Tuning a minibinder against an acetyl xylan esterase domain protein

The target is an acetyl xylan esterase domain-containing protein from an Acidimicrobiaceae bacterium.

Target sequence: MNSPSTHELAFSAADGWPLGAVWHRPTSDADVPAVVTVAGSRHERDAWKRTCDFLAQHGVATLMLDIRGRGASRGGCTYARMGPGQRRRVRFDVARALEVVAEQPGVDPDRLGVLAEQDTAAEAVEAAAGCDGVLAVCLVSPRHAGRVAAALDIRPVSVLALASTEDREGVRAAVDAYLASAPEGSDLAVFSGLGIGITMASVLQFEQPEAEPLEDRIARWLADRLS

Starting binder: MSFVITFRGDPVTAKVRVLPEYPAPPKLVEVITRFASRPEKPRKILIEVTPEGKASELAEGYTRDLPPEFLEQVKRKVLELVG

Backbone model:
């Protein structure tokens, strides 16, 4: 039985941008599935930390990516100072992260997932479309409905899409992603009054403290799809 | 839940599910349809069902390539099952 491992990984996107991420593989006798997490541009990678802890409990390895211009991936320019074209190159960050994860010891490269939120969800899904090993994508308050749906039309996968009604753009993108996704295993959850992004989980837990944490629900869904 | 219809001579099977997380009313109903002539290309349809028994398509632009009379048959069947 392999001990769990956690450490920083460093690698470069296809266009040379230096990237950092936190890798965690849980204890397992067999190859495990793995998920790349992609925080929205207004959050740091640690916004997914609790969800990654739940994923590990379900036997799923995680790579918590810092996108270009953030955290361990700062390079020469912050994300906030980038123009739209450079920001769209985040798809290269996610694509390379998926390759790196697929090559990690103890990972099954045919059982990969992506977890993304808000504005960077589009780049994450675009990258996932080019990776045959990705079977499942979870999107929280996604943006850019047309781009997200188009990427899923290229290679439909199981999608869990979440949004809250006061985020009309997020609901539209979540609905469109759900409609474009694979028919088996996909789901749509629309809430009311929870705000935007993974911080919806904190609001929901405050309002319903006895309910299953949203992060564990996301983790279980990903683990089930990747099993 | 499921149903079968025939559309222009083509049998269509449909699986129906009420999505549990959608602020009610209305209910949000997933319909996955498979035409016997093209079973490898299922189509997902989302339908809102009001307590008054009205069915309308959510994100109707996604299904504009489907015939309106087919969508009307689907809505009618959904109302029978969940309305």
């Amino acid at each position: 039985m392999n001990s769990p491992s956690t450490h920083e990984l460093a690698f470069s996107a296809a266009d040379g941008w230096p990237l950092g991420a936190v890798w965690h593989r849980p204890t397992s006798d067999a190859d495990v599935p793995a998920v790349v997490t992609v925080a929205g541009s207004r959050h740091e990678r640690d916004a997914w930390k609790r969800t990654c802890d739940f994923l590990a409990q379900h036997g799923v390895a995680t790579l918590m990516l810092d996108i270009r211009g953030r955290g361990a991936s700062r390079g020469g320019c912050t994300y906030a100072r980038m123009g739209p074209g450079q920001r769209r190159r985040v798809r290269f960050d996610v694509a390379r992260a998926l390759e790196v994860v697929a090559e990690q010891p103890g990972v099954d490269p045919d059982r990969l997932g992506v977890l993304a939120e808000q504005d960077t969800a589009a780049e994450a899904v675009e990258a996932a479309a080019g990776c045959d090993g990705v079977l499942a994508v979870c999107l929280v308050s996604p943006r850019h409905a047309g781009r997200v749906a188009a990427a899923l039309d290229i290679r439909p996968v199981s999608v869990l899409a979440l949004a809250s009604t006061e985020d009309r753009e997020g609901v539209r993108a979540a609905v469109d992603a759900y409609l474009a996704s694979a028919p088996e295993g996909s789901d749509l959850a629309v809430f009311s009054g929870l705000g935007i992004g993974i911080t919806m989980a904190s609001v929901l837990q405050f309002e319903q403290p006895e309910a299953e944490p949203l992060e564990d629900r996301i983790a279980r869904w990903l683990a089930d799809r990747l099993s | 839940m499921s149903f079968v219809i025939t559309f222009r001579g083509d049998p269509v099977t449909a699986k129906v599910r009420v999505l549990p997380e959608y602020p009610a009313p209305p209910k949000l109903v997933e319909v996955i349809t498979r035409f016997a002539s093209r079973p490898e290309k299922p189509r997902k349809i989302l339908i809102e069902v009001t307590p008054e028994g009205k069915a309308s398509e959510l994100a109707e632009g996604y299904t504009r390539d489907l015939p309106p009379e087919f969508l009307e048959q689907v809505k009618r069947k959904v109302l029978e099952l969940v309305g």

Every structure and binding outcome here was computed, and none was measured.

The first round tried Pro23Met + Glu30Gln on the binder. Pro23 rested against the target's Thr165 and Val190, while Glu30 packed and hydrogen-bonded with target Tyr178. Predicted binding was far weaker, so the starting design stayed as the reference. The variant had no reliable docked position, and the two mutations could not be judged separately.

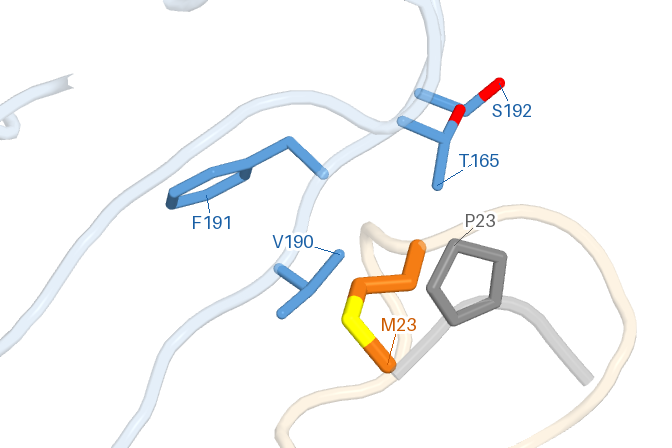
Pro23Met near target Thr165, Val190, Phe191 and Ser192, with the old side chain gray, the new one orange and target residues blue. The close-ups each come from a single predicted structure, whose polar contacts are dashed; the description keeps to bonds found in a majority of the models.

Next came Glu21Asp + Tyr62Phe. Glu21 touched target Ala189 and Phe191, paired backbones with Val190 and formed a salt bridge with Arg217. Tyr62 lay on target Leu179 and Ala180, hydrogen-bonding to the Leu179 backbone. Predicted binding strengthened, and this became the reference. The shorter Asp21 kept the salt bridge and Phe191 contact, while the backbone bond to Val190 passed to binder Tyr22. Phe62 gave up the hydrogen bond but added contact with target Asp176. Either mutation could have supplied the gain.

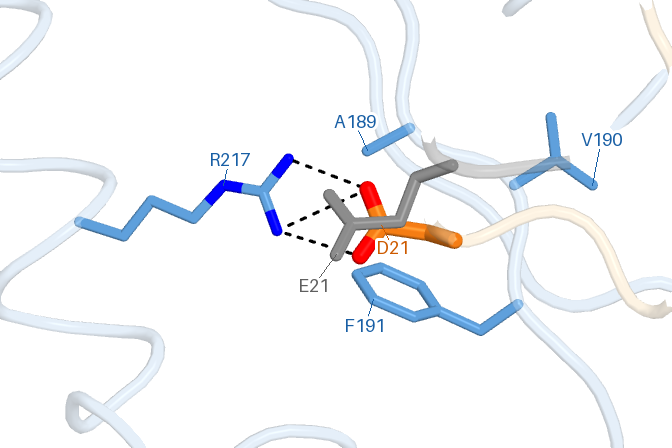
Glu21Asp beside target Ala189, Val190, Phe191 and Arg217.

The third round combined Asp21Glu + Ala24Glu + Glu30Ser. Asp21 met target Phe191 and Arg217, Ala24 had no lasting contact, and Glu30 held target Tyr178 while sitting near the like-charged Asp187. The result was weaker predicted binding. Glu21 kept the salt bridge, Glu24 found no partner, and Ser30 kept the hydrogen bond to Tyr178 without the packing. Binder Lys44 also lost hydrogen bonds to target Ser181 and Ala182, which may have contributed.

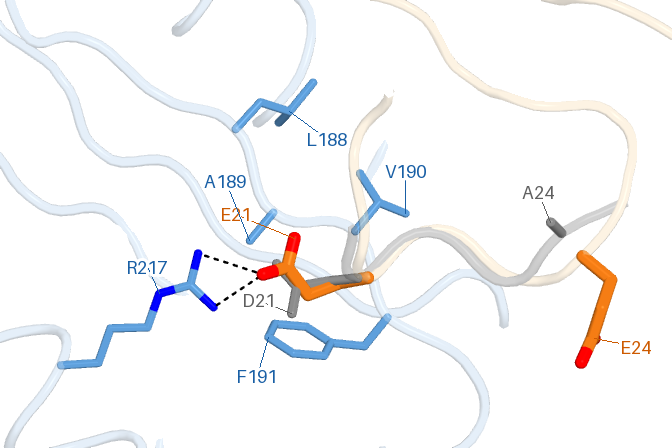
Asp21Glu and Ala24Glu with target Leu188 through Phe191 and Arg217.

Leu46Ile changed a binder strand residue that packed against target Tyr178 and Leu179. Predicted binding fell sharply. The binder shifted, and Ile46 touched Val175 and Leu179 instead, while binder Pro23 came away from target Thr165 and Phe191. Isoleucine is as large as leucine but branches nearer the backbone, so this site probably needs a particular shape as well as hydrophobicity.

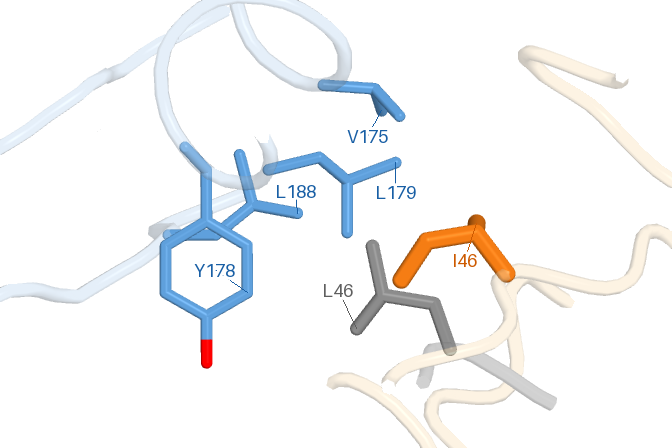
Leu46Ile among target Val175, Tyr178, Leu179 and Leu188.

Round five tested Pro23Thr + Glu30Ile + Lys44Tyr. Pro23 touched target Thr165, Phe191 and Ser192, and Glu30 bonded to Tyr178. Lys44 packed on target Tyr178, Leu179 and Pro183, and hydrogen-bonded to Ser181 and the backbones of Tyr178, Ser181 and Ala182. Binding was predicted to be much weaker, with no dependable pose. Tyrosine could hardly reproduce a lysine amine's bonds to clustered backbone oxygens, though the other mutations may also have hurt.

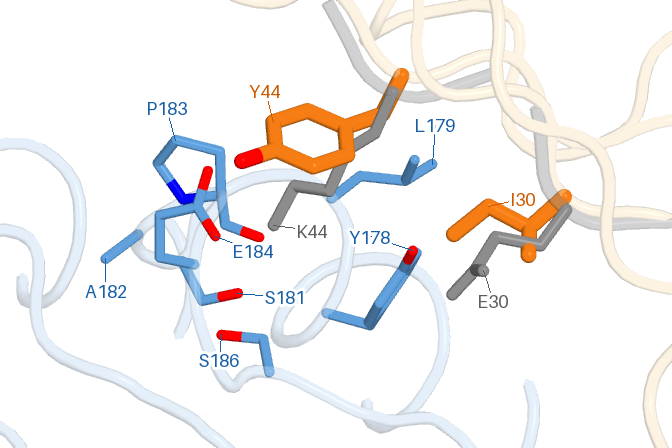
Lys44Tyr and Glu30Ile laid onto the reference pose, near target Tyr178, Leu179, Ser181 through Glu184, and Ser186.

In Asp21Glu + Ala59Gly, the first site contacted target Phe191 and Arg217, and the second only grazed Val175, Asp176 and Leu179. Predicted binding was essentially unchanged, and the reference stayed. Glu21 made the same contacts as aspartate, and Gly59 remained at the fringe. Either acid seemed able to serve Arg217.

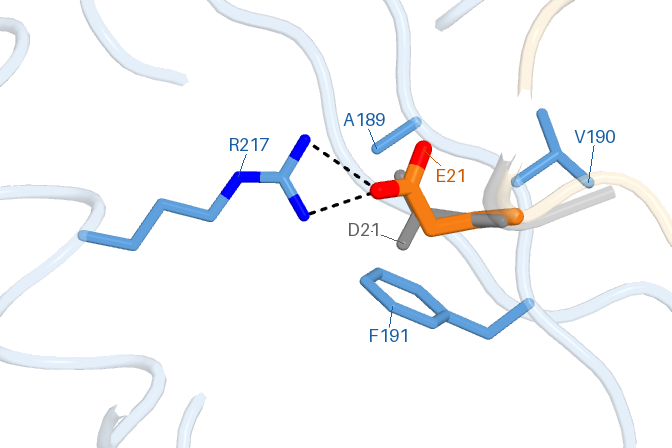
Asp21Glu alongside target Ala189, Val190, Phe191 and Arg217.

The following round brought Asp21Tyr + Glu30Ile + Ile32Val. Asp21 paired with target Arg217, Glu30 bonded to Tyr178, and Ile32 brushed Tyr178 and Pro183. This gave far weaker predicted binding and no trustworthy pose. Tyrosine cannot form the salt bridge and isoleucine cannot make the side-chain hydrogen bond, so two polar links were plausibly lost together.

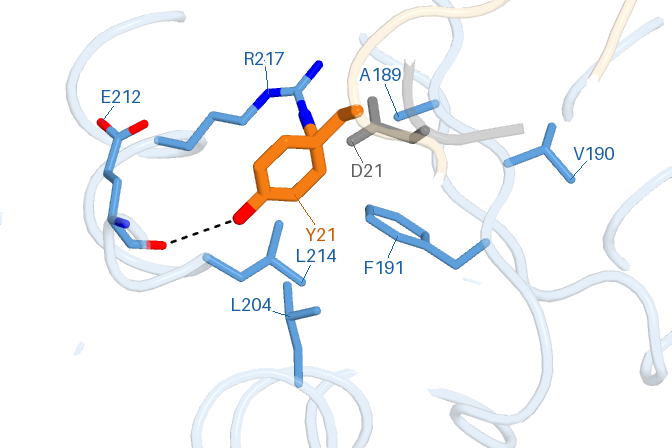
Asp21Tyr with target Ala189 through Phe191, Leu204, Glu212, Leu214 and Arg217.

Tyr22Ile replaced a binder loop residue that both packed on target Val190 and hydrogen-bonded to it, backbone to backbone. Predicted binding weakened. Ile22 kept the packing but lost the bond, and neighboring Pro23 left target Thr165 and Phe191. Since any backbone here offers the same bonding groups, the branched side chain likely changed how the loop lay against the target strand.

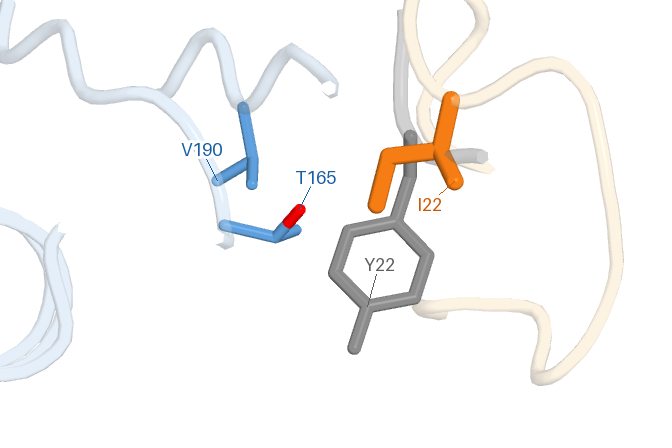
Tyr22Ile next to target Thr165 and Val190.

Round nine made the single mutation Asp21Thr, at the residue touching target Phe191 and Arg217. Predicted binding dropped steeply, and the binder could not be placed with confidence. Threonine is similar in size but uncharged. Together with the tolerated glutamate and the poor tyrosine variant, this suggested that negative charge mattered here.

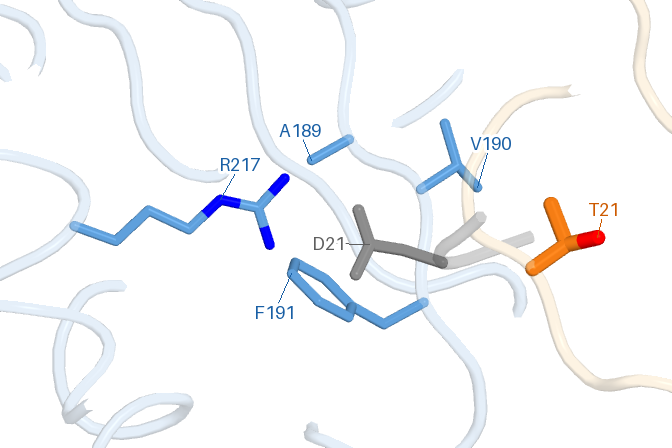
Asp21Thr laid onto the reference pose, by target Ala189, Val190, Phe191 and Arg217.

Pro26Leu altered a binder loop position with no steady contact with the target. Predicted binding came out stronger, and the variant became the reference. Leu26 made no steady contact either, and a few were lost elsewhere, including the salt bridge from binder Arg34 to target Glu184. The contacts did not explain the gain.

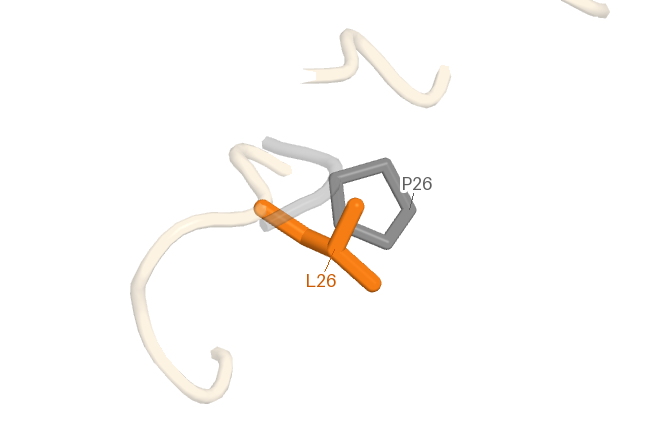
Pro26Leu, with no target residue close enough to draw.

Leu28Ile followed, at a binder strand residue that only skimmed target Leu188 and Val190. The prediction was for much weaker binding. Ile28 had no steady contact, binder Leu46 lost target Leu188, and the backbone bond to Val190 moved from Tyr22 back to Asp21. Leu28 may have helped position its neighbors despite touching so little itself.

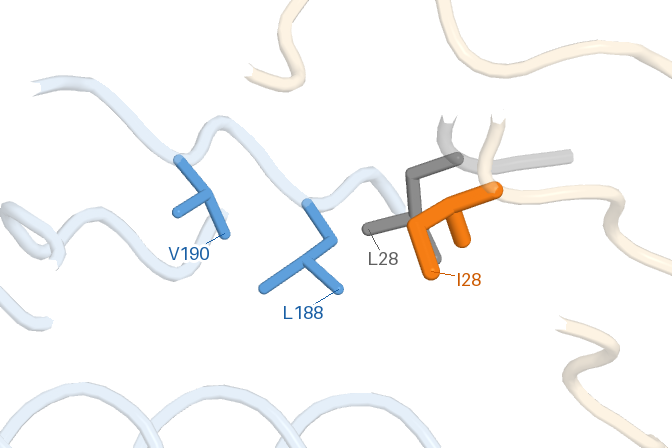
Leu28Ile near target Leu188 and Val190.

Round twelve paired Lys44Ile + Phe62Tyr. Lys44 made its hydrogen bonds around target Tyr178, Ser181 and Ala182, and Phe62 covered Asp176, Leu179 and Ala180. Predicted binding was far weaker. In a shifted pose, Ile44 merely packed on Val175 and Leu179, while Tyr62 touched Arg172 and Val175 and bonded to Asp176. Tyrosine had been present in the starting design, so losing the lysine's amine seemed the likelier cause, though it was not tested alone.

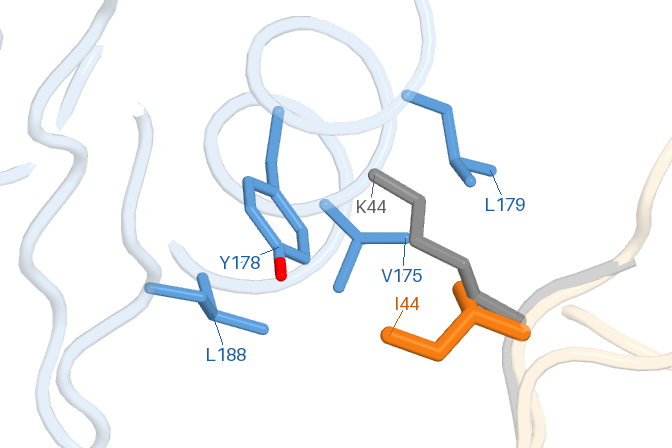
Lys44Ile with the old binder laid onto the new pose, near target Val175, Tyr178, Leu179 and Leu188.

Arg17Phe + Glu30Asp + Leu46Tyr changed three binder strand positions. Arg17 formed a salt bridge with target Asp187, Glu30 bonded to Tyr178, and Leu46 nestled among Val175, Tyr178, Leu179 and Leu188. A large loss of predicted binding followed, with no reliable pose. Removing the positive charge or crowding the leucine's site could each have been responsible, and the effect of Asp30 was unclear.

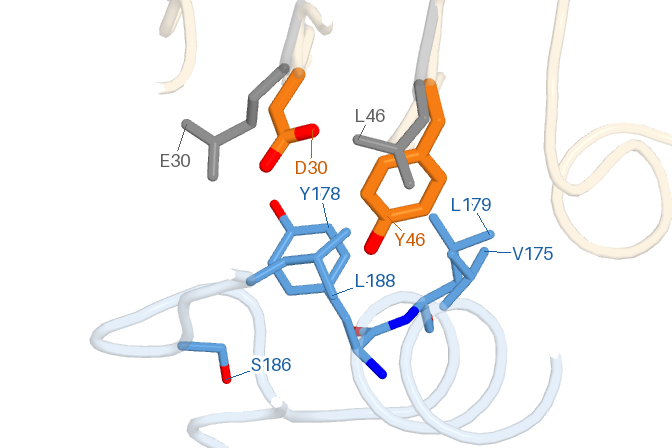
Leu46Tyr and Glu30Asp laid onto the reference pose, with target Val175, Tyr178, Leu179, Ser186 and Leu188.

Pro23Lys swapped out the proline lying against target Thr165 and Ser192. Predicted binding became much weaker. Lys23 retained only the Ser192 contact. The variants carrying methionine or threonine here had also fared badly, albeit with other mutations, so proline's compact, rigid ring probably suited this loop.

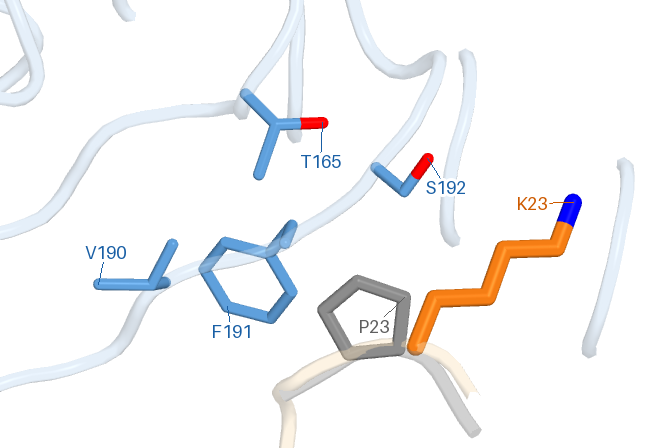
Pro23Lys by target Thr165, Val190, Phe191 and Ser192.

Round fifteen introduced Glu30Leu + Leu46Phe + Phe62Leu. Glu30 bonded to target Tyr178, Leu46 filled the hydrophobic patch beside it, and Phe62 lay over Asp176, Leu179 and Ala180. Predicted binding declined heavily, and no convincing pose emerged. A lost hydrogen bond at 30, extra bulk at 46 and less coverage at 62 were all possible causes.

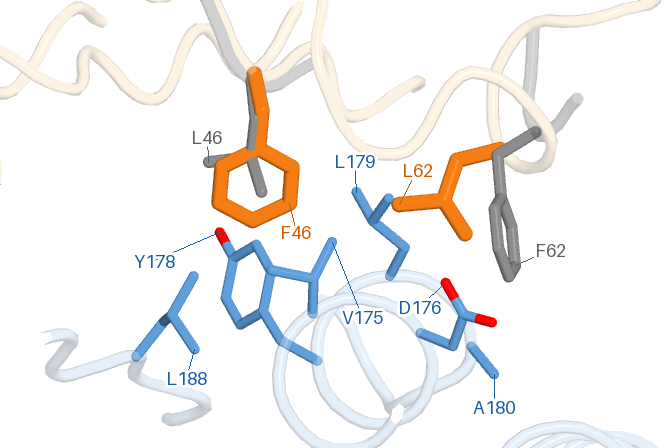
Leu46Phe and Phe62Leu laid onto the reference pose, among target Val175, Asp176, Tyr178 through Ala180, and Leu188.

Then came Glu30Ser + Thr33Val + Ala59Gly. Glu30 held target Tyr178 close to Asp187, Thr33 had no steady contact, and Ala59 grazed Val175, Asp176 and Leu179. Predicted binding grew stronger, making this the reference. Ser30 kept the Tyr178 hydrogen bond without a negative charge beside Asp187, and binder Leu58 regained target Val175. Val33 made no steady contact and Gly59 stayed peripheral. Relieving repulsion may have helped, but Ser30 also appeared in the third round's weaker prediction, so no single mutation earned the credit.

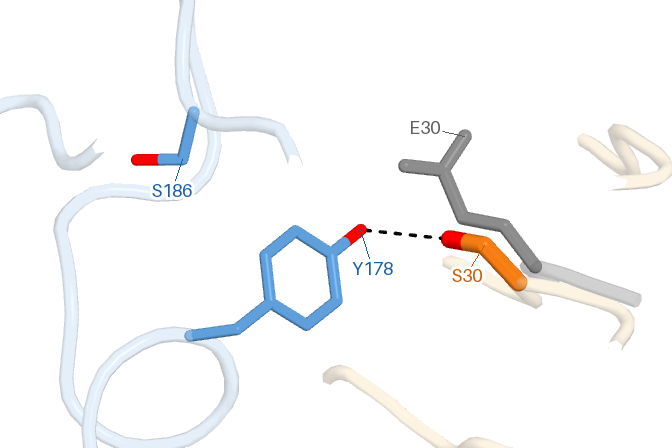
Glu30Ser beside target Tyr178 and Ser186.

That design was the best overall, carrying Glu21Asp + Pro26Leu + Glu30Ser + Thr33Val + Ala59Gly + Tyr62Phe. It had a confidently modelled interface and far stronger predicted binding than the start.

Final binder: MSFVITFRGDPVTAKVRVLPDYPAPLKLVSVIVRFASRPEKPRKILIEVTPEGKASELGEGFTRDLPPEFLEQVKRKVLELVG

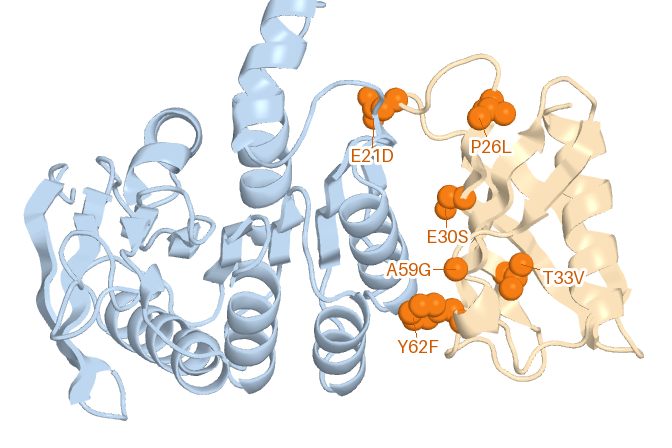
The final complex, with the target pale blue, the binder pale orange and side chains that differ from the start as orange spheres.

For this target, the predictions favored a binder spanning the helix around Tyr178 and the strand around Val190. On the helix side, they favored leucine at binder position 46 for the hydrophobic patch, lysine at 44 to bond with backbone oxygens at the helix end, and an aromatic ring at 62 over Leu179. Position 30 did best with a hydrogen-bonding partner for Tyr178, serine in the best design.

On the strand side, they favored an acid at binder position 21 facing target Arg217, with Tyr22 and Pro23 holding the loop against Val190 and Thr165. Binder Arg17 paired with target Asp187, though it was never changed alone. Away from direct contact, leucine was preferred at 26.

The changes to avoid were isoleucine at 22, 28 or 46, loss of the charge at 21, and replacement of Pro23. Aromatics at 46, hydrophobic residues at 30 and substitutes for Lys44 were also disfavored, but only in combinations, so those warnings are less certain.